The surface we are looking at is a mostly hydrophobic patch, formed largely by helices, on a metal-dependent hydrolase from Lachnospiraceae. An 89-residue minibinder covers it with two helices of its own. Every structure and every verdict on binding here is computed, and none is measured.

Here is the target: MNYTAHVTVGAFTGIGISFAASRFHYDLSPVLVTVPAFLGAALPDIDHPKSHLGRRFRFTSKVVNKAFGHRTFTHSLLFCFGVFYLLMQWNLSIAVGAFSGILSHILLDMLTPFSKGVALLYPIKKRFGIFMS

And here is the starting binder: QPEIIIIKRFLREMLEFLKKYKKELKEEKKEMKKKRKEAIKEIKKKPNPKEKKKLKKKLKFIIILEDTLEKIEEHVETAMEIVIKLLAA

Predicted starting complex, target first:
């Protein structure tokens, strides 16, 4: 799945969560949900140097790719919940937004046909995806 | 017909939320643009190299946030257009 698809889905996920929070009277800031959802949707591909994000942050991307490979650590539930845990110490809206954005990225990659899937349960190396091959 | 009335009420609530949020996004964009200009001005004061490096990192982050707010506003506008078309049907 390409960068534009991920960040578009991430933004709409954040907008949707913000509308739901408003409708059910949860005190979440729409900006602090939507911005981290957009950015978080791009974040897992930091593990690939030729991705949009990887080309922008080449050194970090090369280190992550060399340490873990593509669609491993940064495409896992451990990463997704780890980011949530760290950000909730600062701000719940940001944590919810980032979590939803990262999760949307992982789910879209699992739905991508003819891929090797993602190591959803990293450090367990089993890969998951609906249309793997 | 009752199902159509419920759906259109939901869509009007969504449109009102999107209109309000678009106004918030415009104000946040103005604030981020102001912060960008302030950061550039501080860099022009020729701080020492350590302070200058810190200010440049701040500026880079502000630019990323400003670009992100622009993209989100575009997506909110797209969502509003879709909701308006559905209400007209």
């Amino acid at each position: 799945m390409n960068y534009t698809a991920h960040v578009t889905v991430g933004a709409f996920t954040g907008i949707g969560i913000s509308f739901a929070a408003s409708r059910f009277h949860y005190d979440l800031s729409p900006v602090l949900v939507t911005v981290p959802a957009f950015l978080g949707a791009a974040l897992p591909d930091i593990d690939h140097p030729k991705s949009h994000l990887g080309r922008r942050f080449r050194f970090t991307s090369k280190v992550v790719n060399k340490a873990f490979g593509h669609r491993t650590f940064t495409h896992s539930l451990l990463f997704c919940f780890g980011v949530f845990y760290l950000l909730m110490q600062w701000n719940l809206s940001i944590a919810v937004g980032a979590f939803s954005g990262i999760l949307s990225h992982i789910l879209l990659d699992m739905l991508t046909p003819f891929s090797k899937g993602v190591a959803l349960l990293y450090p367990i190396k089993k890969r998951f995806g609906i249309f793997m091959s | 017909q009752p199902e159509i009335i419920i759906i259109k009420r939901f869509l009007r609530e969504m449109l009102e939320f999107l209109k309000k949020y678009k106004k918030e996004l415009k104000e946040e964009k103005k604030e981020m643009k102001k912060k960008r200009k302030e950061a550039i001005k501080e860099i022009k004061k020729k701080p020492n190299p350590k302070e200058k490096k810190k200010l440049k990192k701040k500026l880079k982050f502000i630019i990323i946030l400003e670009d992100t707010l622009e993209k989100i506003e575009e997506h909110v506008e797209t969502a509003m257009e879709i909701v308006i078309k559905l209400l007209a049907a």

The binder's first helix runs past the target's Phe19, Arg23 and Pro30. Its second lies along the target's Phe12, Ile15, Val35 and Phe38. All swaps are in the binder, and each mutant is compared with the parent, meaning the best design so far.

We begin with L25R. Should the binder carry it, its affinity is predicted to fall. Leu25, on the first helix, only brushes the target's Val31, and arginine finds no lasting partner. The binder's nearby Tyr21 also loses Val31 and its hydrogen bond to the backbone of target Pro30, so the charged side chain may be unsettling its neighbour. The parent stays.

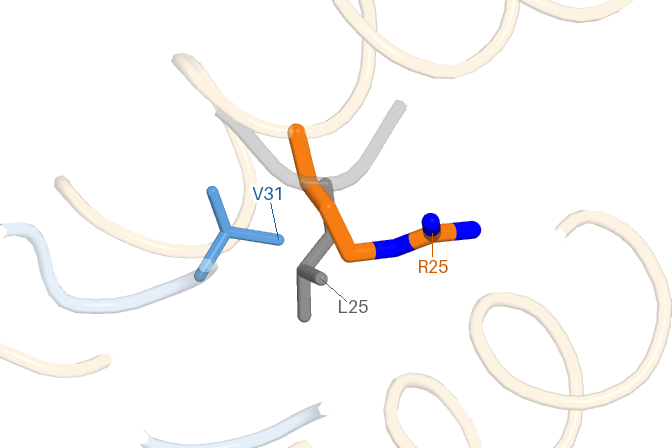
L25R beside target Val31, with the old side chain gray, the new one orange and the target's residues blue. The close-ups each come from a single predicted structure, whose polar contacts are dashed; the text counts only contacts that most of the models share.

Predicted binding after I72V is much weaker. Ile72, on the second helix, rests against the target's Thr34, Val35 and Phe38. Valine, one carbon smaller, no longer reaches Val35. That probably leaves a gap in the middle of the interface, and we keep isoleucine.

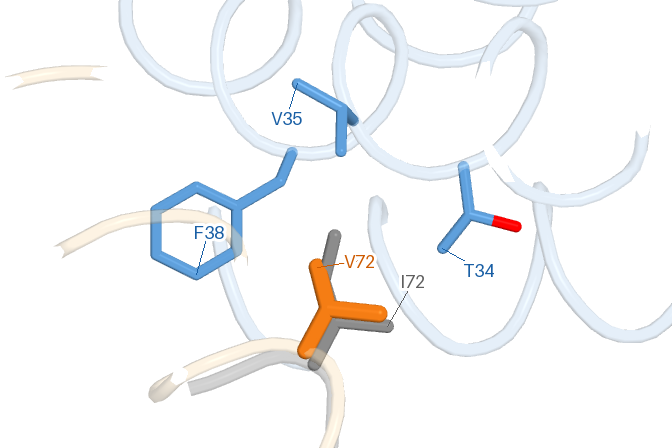
I72V with target Thr34, Val35 and Phe38.

Once Y21H is introduced, the binder is predicted to hold the target more tightly. Like tyrosine, histidine touches the target's Pro30, Val31 and Thr34 and hydrogen-bonds to Thr34. The bond to the Pro30 backbone goes, while the binder's Leu25 settles against Val31. Perhaps the smaller ring lets this helix sit more snugly. This mutant becomes the parent.

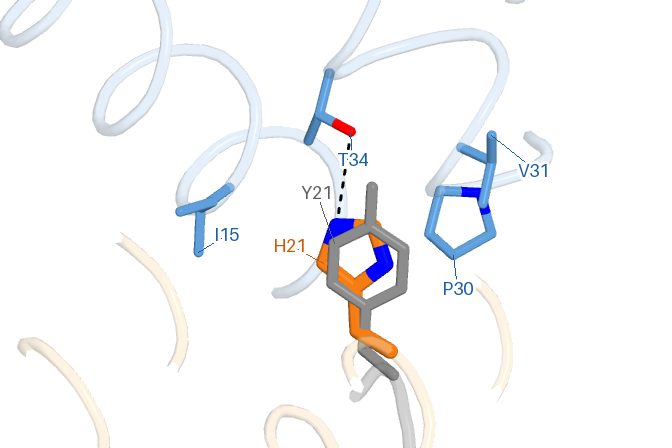
Y21H with target Ile15, Pro30, Val31 and Thr34.

In the V83T mutant, the modelled interaction is essentially preserved. Neither valine nor threonine engages the target from this spot late in the second helix. A hydrogen bond appears between the binder's Lys60 and the backbone of target Arg56, without evident benefit, and the parent is unchanged.

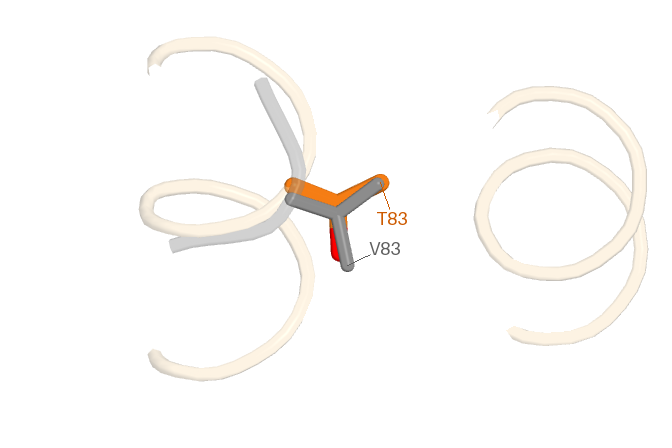
V83T, with no target residue near enough to draw.

Here's my read on M14F, E24A and I64W together: a large predicted loss in affinity. Phe14 adds the target's Ile15 to methionine's contact with Phe19, and Ala24 gives up a faint touch on target Pro30. Trp64 trades the target's Arg56 for Leu39. Elsewhere, the binder's Thr68 and Leu69 both lose target Val35, and its Phe10 loses Arg23. The bulky tryptophan may be lifting the second helix, but I can't separate the swaps, and none is kept.

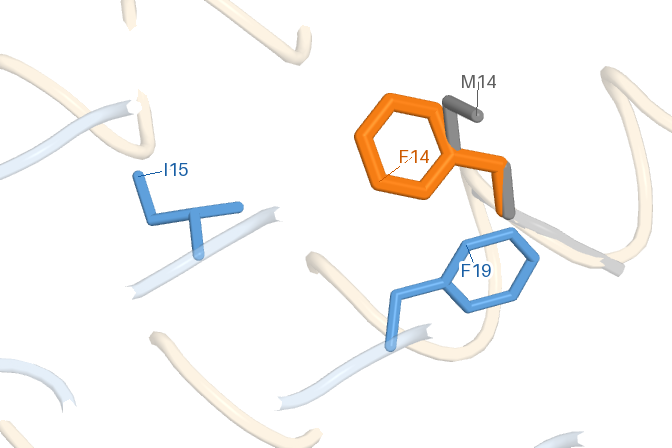
M14F with target Ile15 and Phe19.

Should the binder carry F10I, M14F and I64L, its affinity is expected to rise. Ile10 keeps the target's Phe19 but lets go of Arg23. Phe14 again spans target Ile15 and Phe19, and the binder's Glu13 now leans on Phe19 too. Where Ile64 met only target Arg56, leucine also reaches Leu39 and Phe57. Fuller hydrophobic coverage is a plausible reason, though no single swap can take the credit. All three go into the new parent.

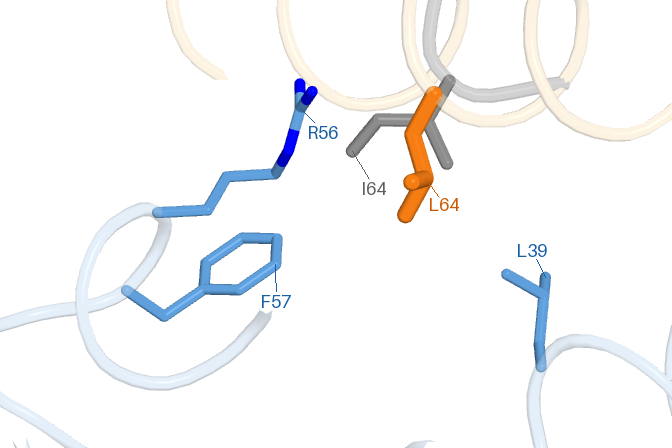
I64L with target Leu39, Arg56 and Phe57.

Computed binding after R9K and V76F is far weaker. Position 9 stays clear of the target either way, and Phe76 meets the target's Ile15, as valine does. Across on the first helix, however, His21 loses target Val31 and Thr34, hydrogen bond included. I suspect the large ring wedges the helices out of position. We keep neither swap.

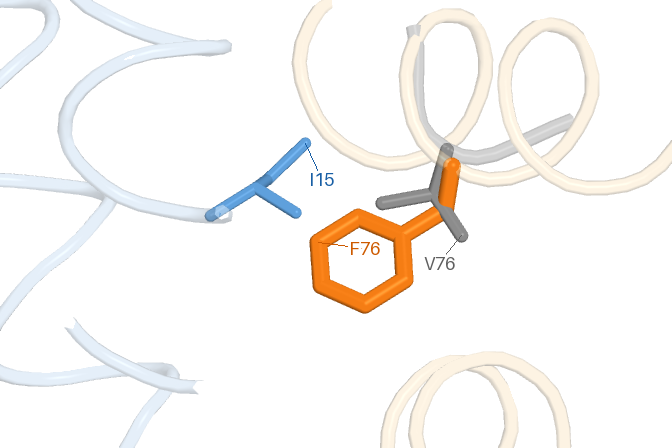
V76F with target Ile15.

Once F14R, L18V and K60Y go in, the binder is predicted to grip far more loosely. The mutant cannot be placed reliably on the target, so we have only the old contacts to reason from. Phe14 covers the target's Ile15 and Phe19, Leu18 grazes Ile15, and Lys60 hydrogen-bonds to the Arg56 backbone. A charge at the hydrophobic position 14 is a likely culprit, though it isn't tested alone. The parent stands.

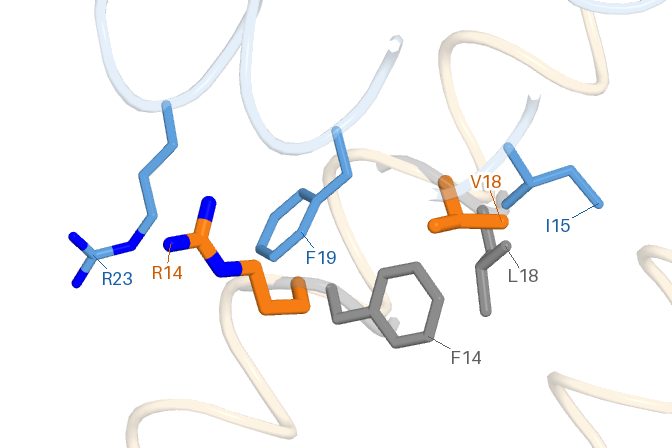
F14R and L18V overlaid on the parent's pose, with target Ile15, Phe19 and Arg23.

In the mutant with E24Q and E28L, the predicted interaction is weakened. Gln24 skims the target's Pro30 and Val31 just as glutamate does, while Leu28 makes less contact with Val31 than Glu28. The binder's His21, Leu64 and Thr68 also slip from target Thr34, Arg56 and Val35, respectively. A greasier side chain need not fit better, even beside a valine. Both glutamates stay.

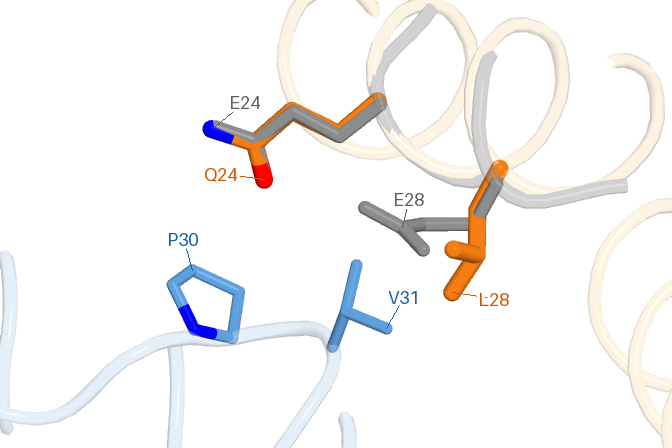
E24Q and E28L with target Pro30 and Val31.

My read on E13I, K60H and I72Y is a steep drop in predicted affinity. Ile13 still touches the target's Phe19 and Arg23 but cannot form glutamate's salt bridge, and His60 loses the hydrogen bond to target Arg56. Tyr72 keeps isoleucine's partners, adds target Ala11 and Ile15, and hydrogen-bonds to Thr34. Yet the binder's Ile10 leaves Phe19, and its Leu64 leaves Leu39 and Phe57. The tyrosine's reach may come at the expense of the overall fit. We set all three aside.

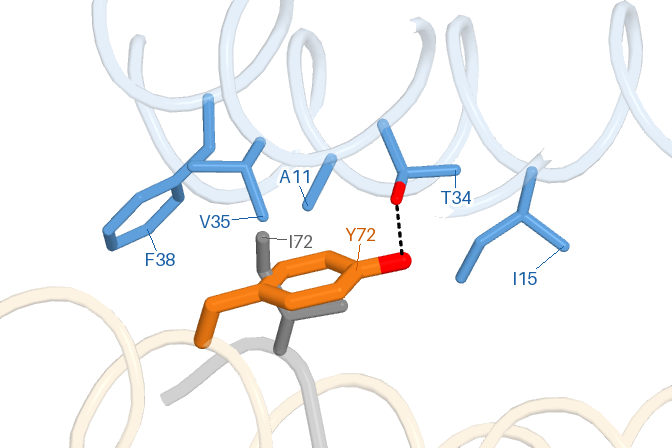
I72Y with target Ala11, Ile15, Thr34, Val35 and Phe38.

Should the binder carry T68I, its modelled affinity falls sharply. Thr68 nestles among the target's Val35, Phe38 and Leu39, and isoleucine, although larger, misses Val35. The binder's His21, Leu25 and Lys60 loosen their contacts as well. This site seems to have little spare room, and threonine stays.

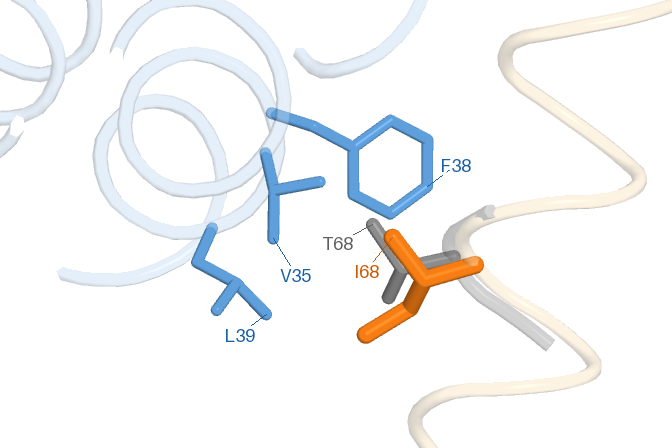
T68I with target Val35, Phe38 and Leu39.

Predicted binding after E81G is about the same. This second-helix position doesn't engage the target before or after, which probably explains the indifference. Glycine generally destabilizes helices, and it isn't carried forward.

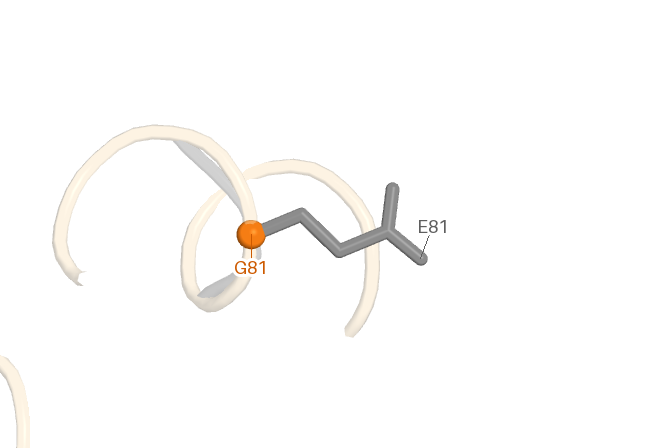
E81G, with no target residue within drawing range.

Once K60D and A79L are made, the binder is expected to bind more tightly. Lys60 lies against the target's Arg56 and bonds to its backbone, whereas Asp60 bonds to Arg56 through its own backbone. No salt bridge appears, though a negative charge may suit that neighbourhood. At the other end of the helix, Ala79 hardly reaches target Phe12, while leucine covers both Phe12 and Ile15. Either swap could be responsible, and the binder's Leu25 slips off Val31 along the way. The pair joins the parent.

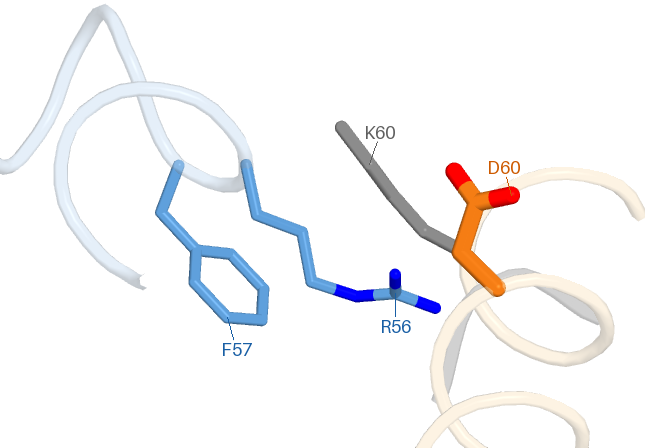
K60D with target Arg56 and Phe57.

In the mutant with E13T, L18F and V76A, the computed interaction is greatly weakened, and no trustworthy complex emerges. Threonine cannot replace Glu13's salt bridge to target Arg23. The other swaps enlarge one neighbour of target Ile15 and shrink another, which could spoil the fit there. The cause stays open, and the parent stays put.

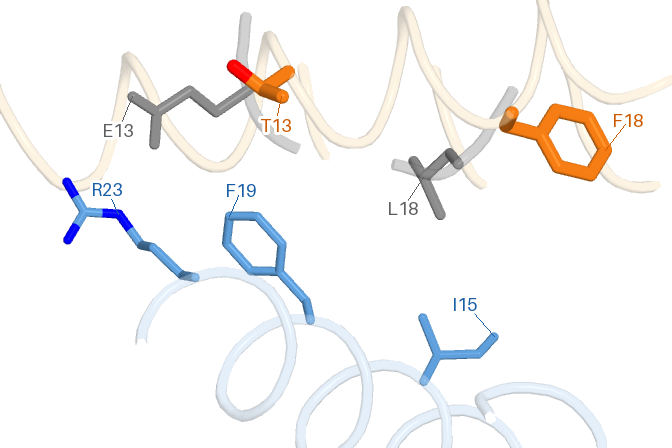
L18F and E13T overlaid on the parent's pose, with target Ile15, Phe19 and Arg23.

Here's my read on M80I: probably no real difference in predicted affinity. Neither side chain makes a lasting contact with the target from this part of the second helix, so methionine remains.

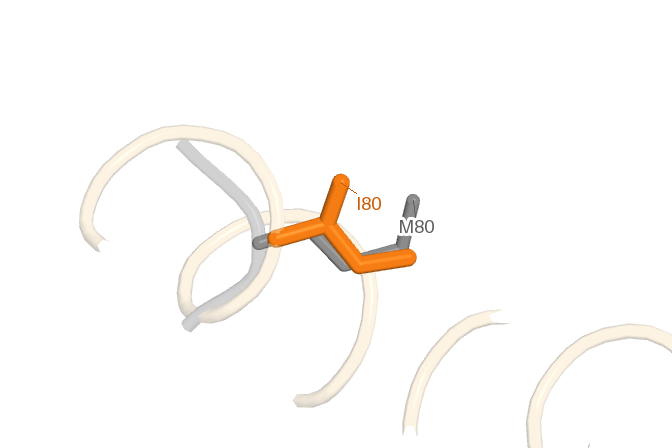
M80I, with no target residue close enough to show.

Should the binder carry F17T, its affinity is predicted to drop steeply. Phe17, on the first helix, spreads across the target's Ser18, Phe19, Ser22 and Pro30, and threonine retains only Phe19. The binder's Glu24 and Leu25 move onto target Pro30 and Val31 as His21 leaves Val31, but that apparently cannot replace the broad ring. We keep phenylalanine.

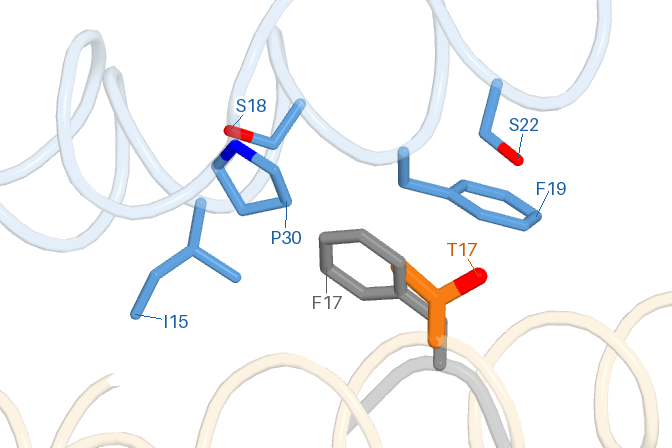
F17T with target Ile15, Ser18, Phe19, Ser22 and Pro30.

Modelled binding after E13D is much the same. Aspartate is shorter, yet it keeps both the contact with target Phe19 and the salt bridge to Arg23. Either acid seems to serve, and the parent keeps glutamate.

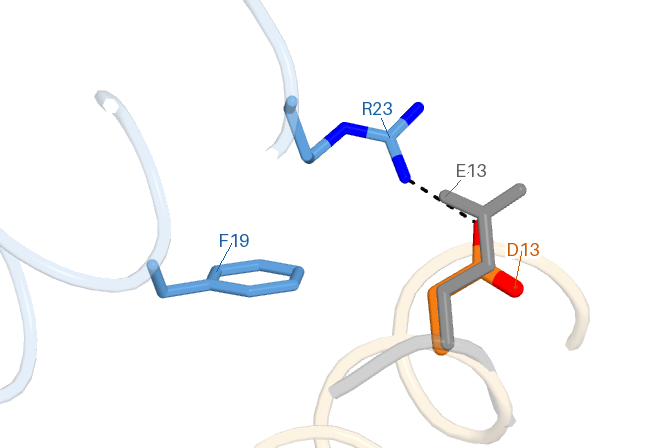
E13D with target Phe19 and Arg23.

The best design overall therefore carries F10I, M14F, Y21H, K60D, I64L and A79L. Its interface is confidently modelled, and it is predicted to bind far better than the starting binder.

Here is its sequence: QPEIIIIKRILREFLEFLKKHKKELKEEKKEMKKKRKEAIKEIKKKPNPKEKKKLKKKLDFIILLEDTLEKIEEHVETLMEIVIKLLAA

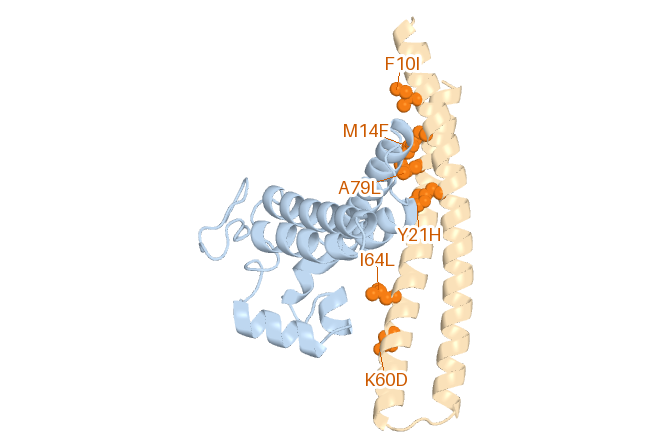
The whole final complex, with the target pale blue, the binder pale orange and the side chains that differ from the start as orange spheres.

So what does this target want? On the binder's first helix, the predictions favor a broad aromatic ring at 17, hydrophobic side chains at 10 and 14 around target Phe19, and histidine at 21 bonding to target Thr34. An acid at 13 pairs with target Arg23. On the second helix, they favor a compact threonine at 68 and isoleucine at 72 against target Val35 and Phe38, with valine at 76 beside Ile15 and His75 over Thr8, Ala11 and Phe12. Leucines at 64 and 79 and aspartate at 60 extend the interface at its ends, although each is supported only in combination. Positions 80, 81 and 83 appear tolerant.

The predictions argue against shrinking 17 or 72, enlarging 68, or putting arginine at 25. Less certainly, they warn against large rings at 64, 72 and 76 and a charge at 14. Above all, they favor side chains that fill the available space while leaving both helices seated.